Nanobody mutations against a bacterial HEAT repeat protein

The target is a HEAT repeat domain-containing protein from Bacteria.

Target sequence: MQGELKEMIADFMQKGFLENMIDMFKHDTSLYSITGDLLRDERVRVRIGVAALLEELQKERPLEARLALTSLLPLLRDNNPAVRGDAAYLIATVGGREGLESLKPLLNDPEPQVAEIVRDILDEE

Starting nanobody, numbered sequentially rather than by an antibody scheme: QLQLVESGGGLVQAGGSMRLSCAASRNINLYNMGWHRQAPGKQRELVAKIYYDVTDYADSVKGRFTISRDNTKNTVYLQMNSLKVEDTAVYYCAAAPLGGKPDYWGQGTQVTVSS

Predicted structure:
């Protein structure tokens, strides 16, 4: 069930059904727990969809969007620097002060572009 | 901060071709890069964007425009073929982390298509 729901949501993101996803997350906040897995999907359009979704939900329901933080935090240690960079951006978007604090070690990330993304994020505050 | 500088604009006859370049001040591999344009009296609109191997185009330019990137030169290109007078606009390079809204913008380059 949860695996099938996650795949259905990923398929909707690939197809660009953003408004449907926003509505689903508003009605069931437990869905925030799958956002980390979706950000690691091999399909780039799914990862783009997760970002668009969380940006909109942060605007409309910021306290609920914070629930994504727990599923995103482990991605800061992912072997793939694209995943680490994407996670850092989304954690900054939805994670509040706790999210921003969690990014500080990535100022020393071995991938220079990840470190630069994090520095830009932290300099904005 | 990431800086973006467009070049390659100018005057071109309808039916012609033009290639725009966007030079980035540092590595852009992890950014979703895009071209937007603003015609006189109109709102700015997305033209094309590229993230890794995924490209997206506005319907009005599909088949005529091609976005590409050269990460070794920190540069994004927009190849514009079969140009129409309606393509006349200021073209802006933009960068966004992942699929978010663009956080960084260039100054723009004018493209004028004459009949």
């Amino acid at each position: 069930m949860q695996g099938e729901l996650k795949e259905m949501i990923a398929d909707f993101m690939q197809k660009g059904f953003l408004e449907n996803m926003i509505d689903m997350f508003k009605h069931d906040t437990s869905l925030y727990s799958i956002t980390g897995d979706l950000l690691r999907d091999e399909r780039v359009r799914v990862r783009i969809g997760v970002a668009a979704l969380l940006e909109e939900l942060q605007k409309e329901r910021p306290l609920e969007a914070r629930l994504a933080l727990t599923s995103l935090l482990p991605l800061l240690r992912d072997n793939n620097p694209a995943v680490r960079g994407d996670a850092a951006y989304l954690i900054a978007t939805v994670g509040g002060r706790e999210g921003l604090e969690s990014l500080k070690p990535l100022l020393n990330d071995p991938e220079p572009q990840v470190a630069e993304i994090v520095r830009d994020i932290l300099d904005e505050e | 901060q990431l800086q973006l500088v467009e070049s390659g604009g100018g005057l071109v006859q309808a039916g012609g071709s033009m290639r725009l370049s966007c030079a980035a001040s540092r590595n852009i591999n992890l950014y979703n890069m895009g071209w937007h344009r603003q015609a006189p009296g109109k709102q700015r609109e997305l033209v094309a964007k590229i993230y890794y191997d995924v490209t997206d185009y506005a319907d009005s330019v599909k088949g005529r425009f091609t976005i590409s990137r050269d990460n070794t030169k920190n540069t994004v290109y927009l190849q514009m073929n079969s140009l129409k007078v309606e393509d006349t606009a200021v073209y802006y390079c933009a960068a966004a982390p992942l699929g978010g809204k663009p956080d960084y913008w260039g100054q723009g380059t004018q493209v004028t298509v004459s009949s």

Every structure and outcome here reflects how a prediction model sees the interface, and none is a laboratory measurement.

The first variant combines L30→S in the binder's CDR1 with G99→V in CDR3. L30 rests against target A82, Q113 and I117 and makes a backbone hydrogen bond to Q113, while G99 only grazes target A51 and E55. The result is a large predicted loss, and the starting design remains the parent, the best design so far on which mutations are made. The variant cannot be placed reliably on the target. Losing leucine's nonpolar bulk or glycine's flexibility could be responsible, but the two effects cannot be separated.

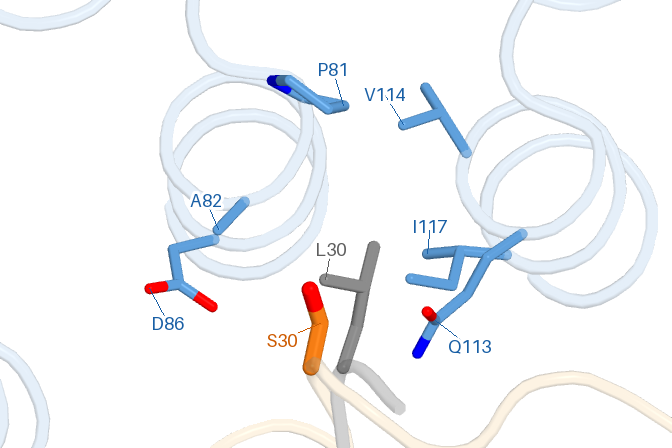
L30→S near target A82, Q113 and I117, with the old side chain in gray, the new one in orange and target residues in blue. In every panel, a dashed line is a polar contact in that particular model; the discussion ignores those that don't recur across predictions.

Y52→L changes a CDR2 tyrosine that lies against target A82. This variant is expected to be a stronger binder and becomes the parent. The leucine meets target V44 instead. In CDR1, N27 gains a hydrogen bond to target Q113, and L30 loses contact with target I117. A smaller aliphatic side chain may suit the nonpolar surface at V44 better than a phenol ring.

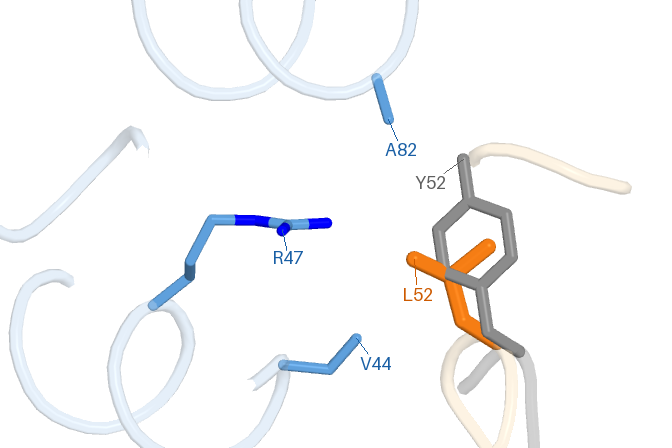
Y52→L with target V44, R47 and A82.

T55→V replaces a CDR2 threonine whose backbone hydrogen-bonds to target R45. Predicted binding is essentially unchanged, and the parent keeps threonine. The valine only brushes R45, without the hydrogen bond, which suggests that this bond contributes little.

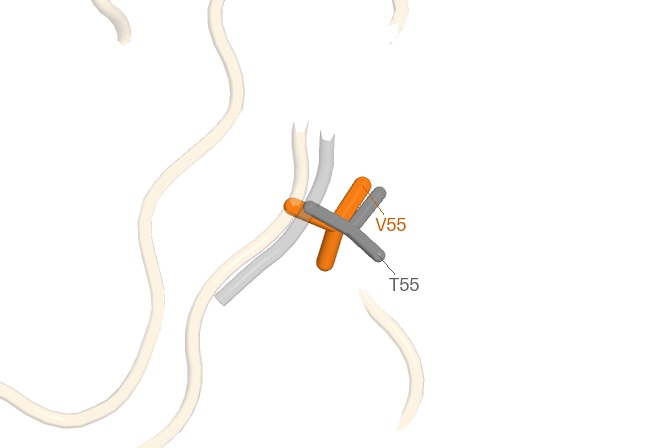
T55→V, with no target residue close enough to be drawn.

In CDR3, L98→I alters a leucine that sits against target A51, D86, Y89 and L90. The mutation brings a predicted gain and is carried forward. Isoleucine retains A51 and D86 but trades Y89 and L90 for target R47 and I48. Both side chains are nonpolar and equal in size, so shape is the likely reason: branching nearer the backbone may seat the residue better against the helix bearing I48 and A51.

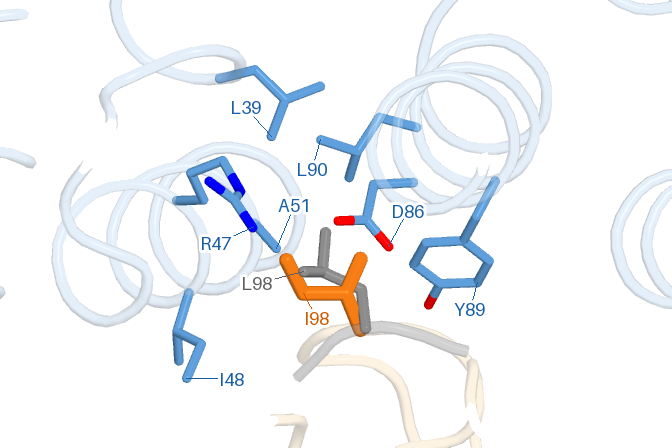
L98→I among target R47, I48, A51, D86, Y89 and L90.

L52→Y puts tyrosine back where the parent's CDR2 leucine touches target V44. The variant is expected to be a weaker binder, so leucine stays. Tyrosine also reaches V44 in this background, and the contacts do not explain the difference. The preference for leucine does hold with either leucine or isoleucine at binder position 98.

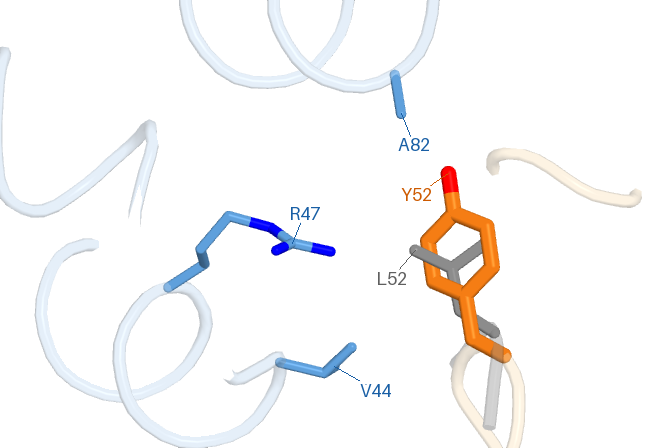
L52→Y beside target V44, R47 and A82.

G100→D adds an acidic side chain to a CDR3 position whose backbone hydrogen-bonds to target E55. A large predicted loss follows, and the mutation is dropped. No dependable bound arrangement emerges. A carboxylate close to E55 would plausibly be repelled, and the loop may also need a backbone conformation that glycine adopts more easily.

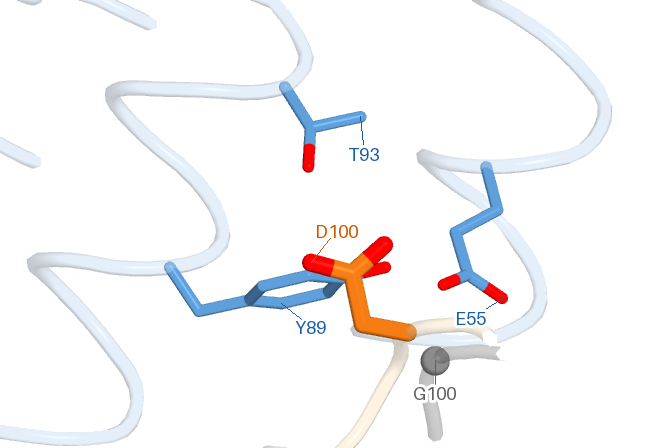
G100→D laid onto the parent's pose, near target E55, Y89 and T93.

I98→F places an aromatic ring where the CDR3 isoleucine contacts target R47, I48, A51 and D86. This is a predicted loss, and isoleucine is retained. Phenylalanine keeps those partners and adds target L39, Y89 and L90. Elsewhere, binder Y31 gains a hydrogen bond to target E116 and the backbone of binder G100 gains one to Y89, while binder R26 loses its salt bridge to target D120. The ring may shift the binder's seating enough to outweigh its wider contact.

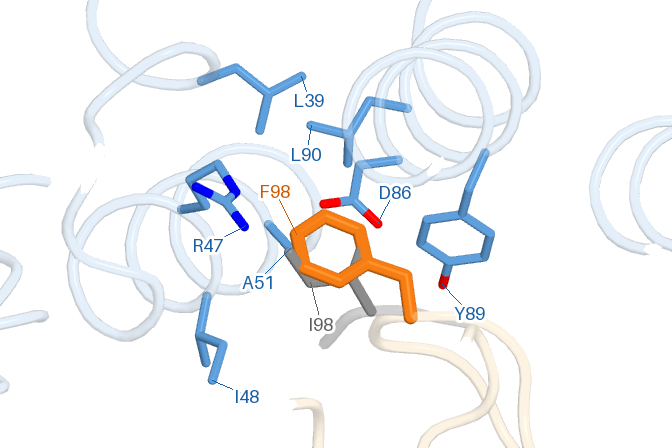
I98→F among target L39, R47, I48, A51, D86, Y89 and L90.

Y31→I and D56→S come together. In the parent, Y31 of CDR1 leans on target I117, and D56 of CDR2 forms a salt bridge with target R45. The variant is expected to be a much weaker binder and is discarded. Its placement is too uncertain for contacts to be read. Disturbing two loops at once may be too costly, though neither mutation can be singled out.

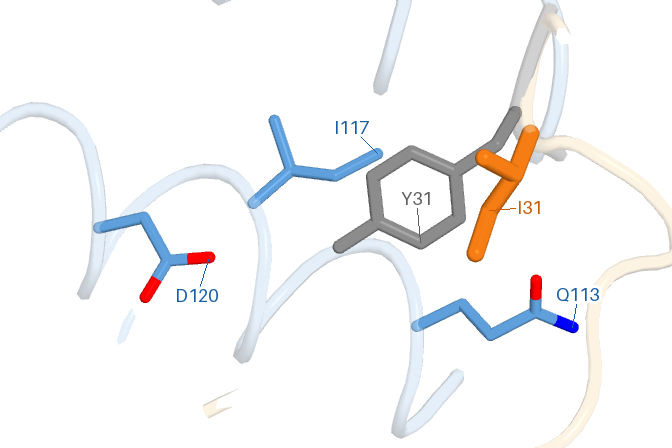
Y31→I laid onto the parent's pose, with target Q113, I117 and D120.

K101→Y replaces a CDR3 lysine that lies near another positive charge, target K59. The prediction comes out about level, and the parent stands. Tyrosine removes the like-charge pairing, rests against K59 and hydrogen-bonds to it. These apparently favorable changes may count for little because flexible lysines can already avoid each other and interact with water.

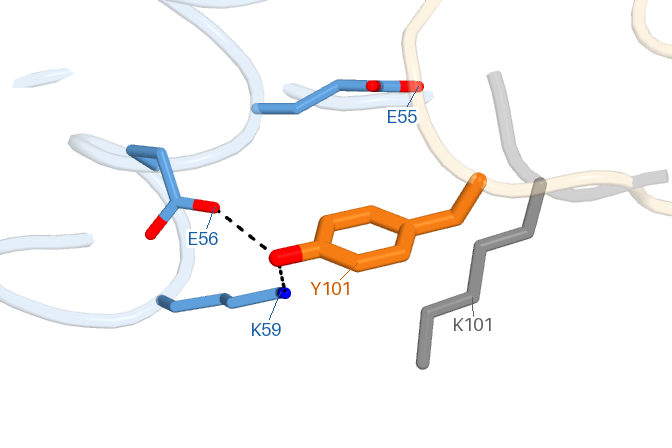
K101→Y next to target E55, E56 and K59.

D56→Q puts a neutral amide in place of the CDR2 aspartate paired with target R45. The variant is expected to bind about as well as the parent and is not adopted. Glutamine finds no lasting partner, and the binder also loses the T55 backbone bond to R45 and the R26 salt bridge to target D120. In exchange, binder Y31 hydrogen-bonds to target E116, binder Y51 meets target D86, and binder V54 meets R45. The D56 salt bridge appears dispensable, perhaps because these contacts compensate.

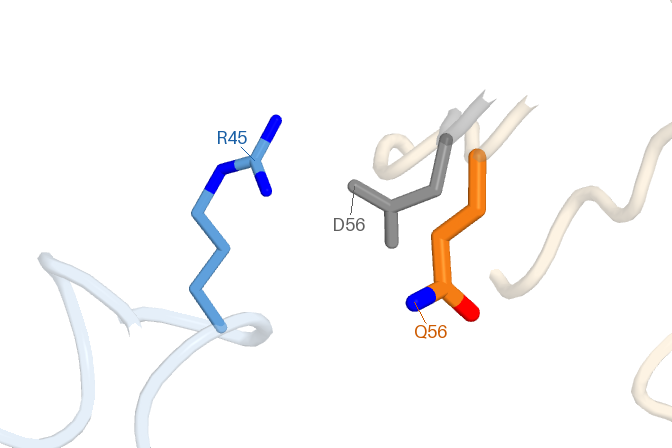
D56→Q alongside target R45.

L30→N introduces a polar side chain of similar size where the CDR1 leucine, in the current parent, contacts target A82, Q113 and I117 and bonds to Q113 through its backbone. The predicted loss is large, and leucine stays. Asparagine preserves the backbone bond and the contacts with A82 and Q113 but no longer reaches I117. The site probably needs a nonpolar side chain, since an amide would shed water here without gaining a hydrogen bond of its own.

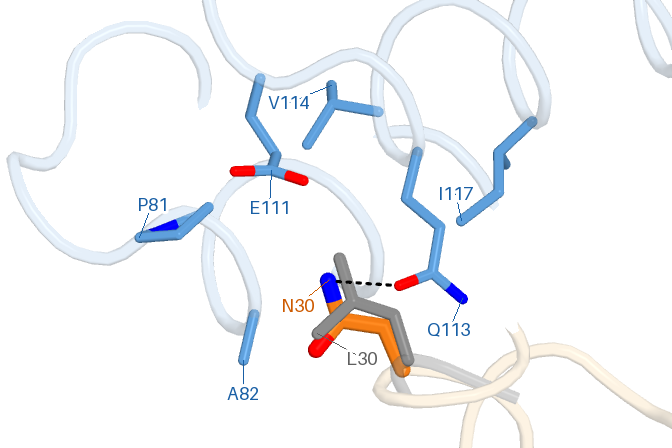
L30→N with target P81, A82, Q113, V114 and I117.

V54→L lengthens a CDR2 side chain nestled against target V44 and I48. A weaker binder is expected, so valine is kept. Leucine touches V44 and target R45 but leaves I48, and binder T55 loses its backbone bond to R45. Because T55→V gave up that bond without evident cost, a poorer fit against V44 and I48 is the likelier explanation.

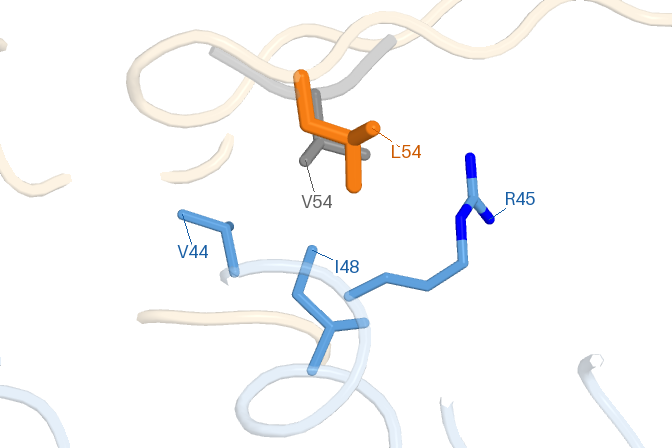
V54→L near target V44, R45 and I48.

L30→D brings a negative charge to the CDR1 position where leucine lies against target A82, Q113 and I117, with its backbone bonded to Q113. The variant is expected to be a far weaker binder and is set aside. It has no reliably modelled position on the target. As with asparagine, the likely problem is a polar group on a largely nonpolar patch, here with the added cost of burying a charge.

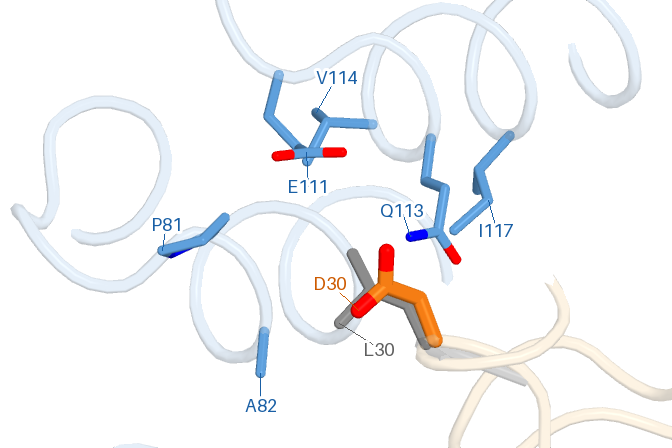
L30→D laid onto the parent's pose, near target A82, E111, Q113 and I117.

I98→Y substitutes a phenol ring for the CDR3 isoleucine that meets target R47, I48, A51 and D86. The outcome is a predicted loss, leaving the parent unchanged. Tyrosine contacts A51, D86 and target Y89 but gives up R47 and I48. Taken with phenylalanine, this suggests that the site favors a compact aliphatic shape over a broad, flat one.

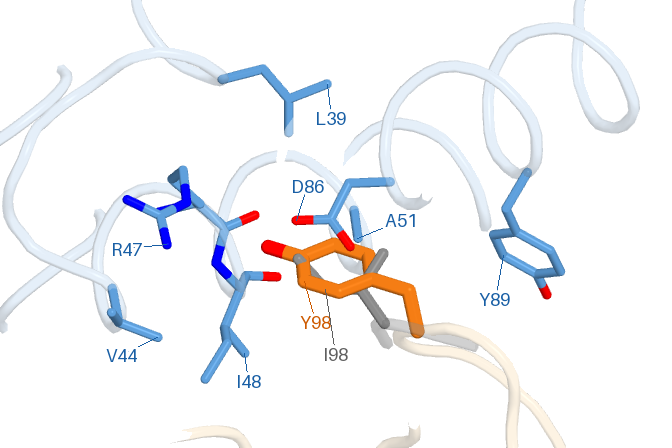
I98→Y among target R47, I48, A51, D86 and Y89.

P97→F exchanges a CDR3 proline, whose only partner is target Y89, for phenylalanine. This variant is expected to be a stronger binder and takes over as the parent. The ring keeps Y89 and extends to target I117 and I121, although binder N29 loses its backbone hydrogen bond to target Q113. The benefit probably comes from covering nonpolar surface that proline is too small to reach.

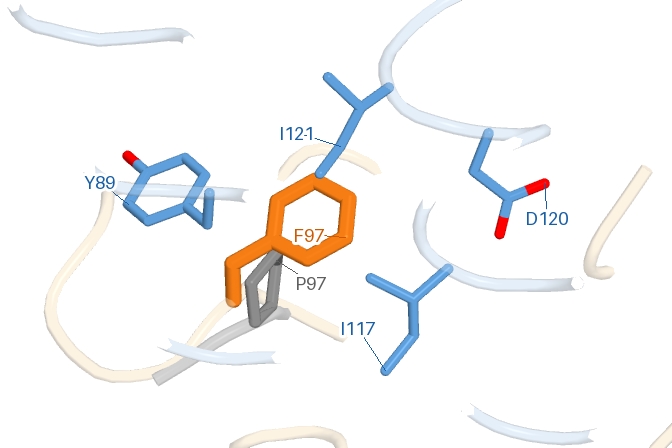
P97→F with target Y89, I117, D120 and I121.

R26→N in CDR1 is paired with I98→Y in CDR3. R26 lies along target E116 and forms a salt bridge with target D120, while I98 contacts target R47, I48, A51 and D86. Together they give a large predicted loss, and neither is kept. N26 scarcely reaches E116 and has no salt bridge. Y98 touches I48 and A51 and hydrogen-bonds to the I48 backbone. Binder G100 gains a backbone bond to target Y89, but CDR1 loosens: N27 no longer rests on target Q113, and L30 and Y31 both leave target I117. Tyrosine was already unfavorable in the previous parent, and removing the arginine may add to the damage, though its share is not isolated.

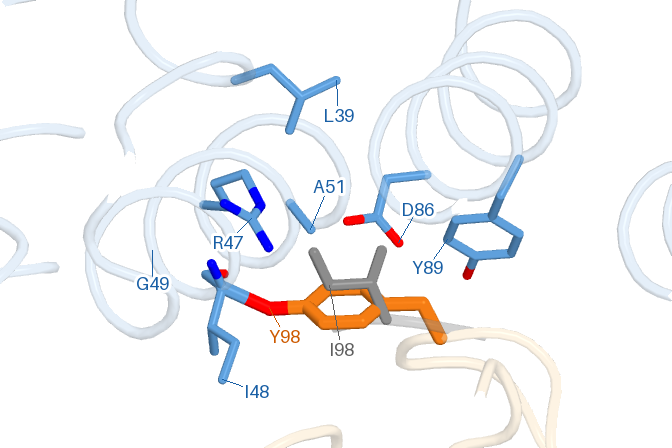
I98→Y in the paired variant, with target R47, I48, A51, D86 and Y89.

Y31→M in CDR1 is paired with D103→R in CDR3. Y31 contacts target I117 and hydrogen-bonds to target D120, while D103 sits near the like charge of target E124. The pair yields a predicted gain, and both mutations enter the parent. R103 lies against E124 and forms a salt bridge with it, whereas M31 only skims I117. On the binder, N29 recovers its backbone bond to target Q113, I98 adds contact with target Y89, G100 gains a backbone bond to Y89, and L30 loses I117. Turning repulsion into attraction is a plausible cause, but neither mutation is tested alone.

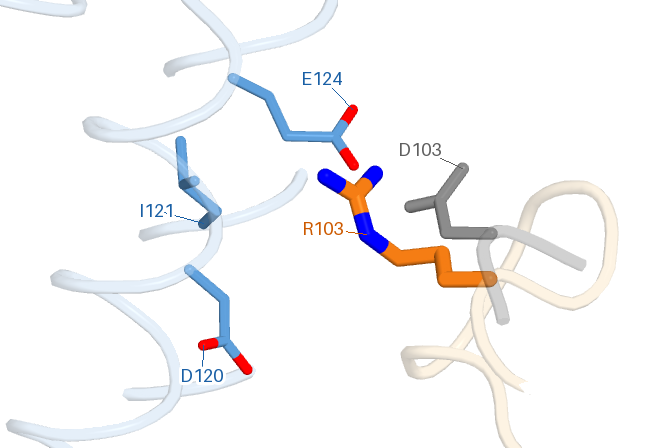
D103→R beside target D120, I121 and E124.

F97→P returns proline to the CDR3 position where phenylalanine spans target Y89, I117 and I121. The variant is expected to be a weaker binder, and phenylalanine stays. Proline reaches only Y89. Binder M31 settles against I117, but binder Y51, I98 and R103 lose their packing with target D86, Y89 and E124, respectively. The ring thus seems to cover the nonpolar patch and may also help seat other interface residues.

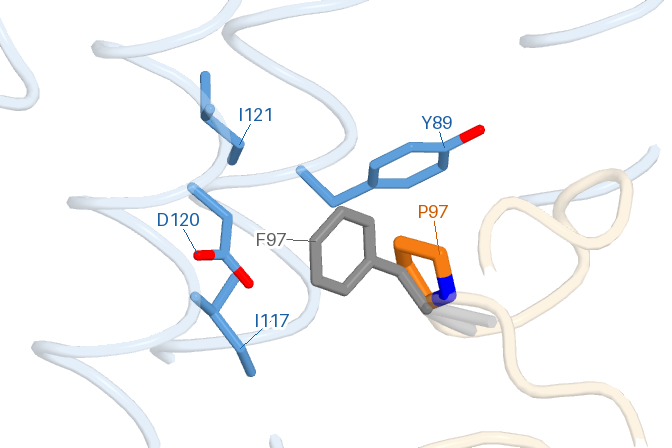
F97→P near target Y89, I117, D120 and I121.

The best design carries Y31→M, Y52→L, P97→F, L98→I and D103→R. It is expected to be a much stronger binder than the starting nanobody, and its interface is modelled with confidence.

Final sequence: QLQLVESGGGLVQAGGSMRLSCAASRNINLMNMGWHRQAPGKQRELVAKIYLDVTDYADSVKGRFTISRDNTKNTVYLQMNSLKVEDTAVYYCAAAFIGGKPRYWGQGTQVTVSS

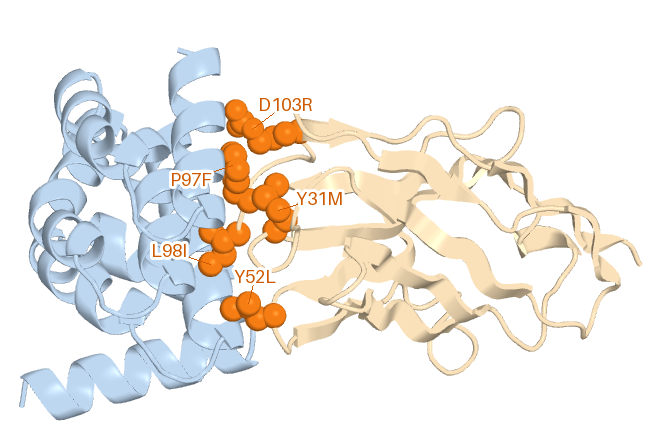
The whole final complex, with the target in pale blue, the binder in pale orange and side chains that differ from the start as orange spheres.

Against this target, the predictions favor nonpolar side chains matched in shape to each site. In CDR3, position 97 does better with phenylalanine, which reaches across target Y89, I117 and I121, while position 98 prefers isoleucine against target R47, I48, A51 and D86. In CDR1, leucine at 30 is strongly favored beside target A82 and Q113. In CDR2, L52 and V54 suit the surface around target V44. Binder Y51 also sits there and hydrogen-bonds to target D86, but is never varied.

Around these contacts, the favored design sets positive charges against the target's acidic helix, with binder R26 meeting target E116 and D120 and binder R103 meeting target E124. The evidence for both arginines comes only from paired mutations. Changes at binder T55, D56 and K101, each made alone, leave predicted binding about the same.

The predictions argue against polar or charged residues at binder position 30, aromatic rings at 98, tyrosine at 52, the longer leucine at 54 and aspartate in place of G100. A larger side chain is favored where it can reach uncovered nonpolar surface, as at 97, but touching more of the target does not by itself bring a predicted gain.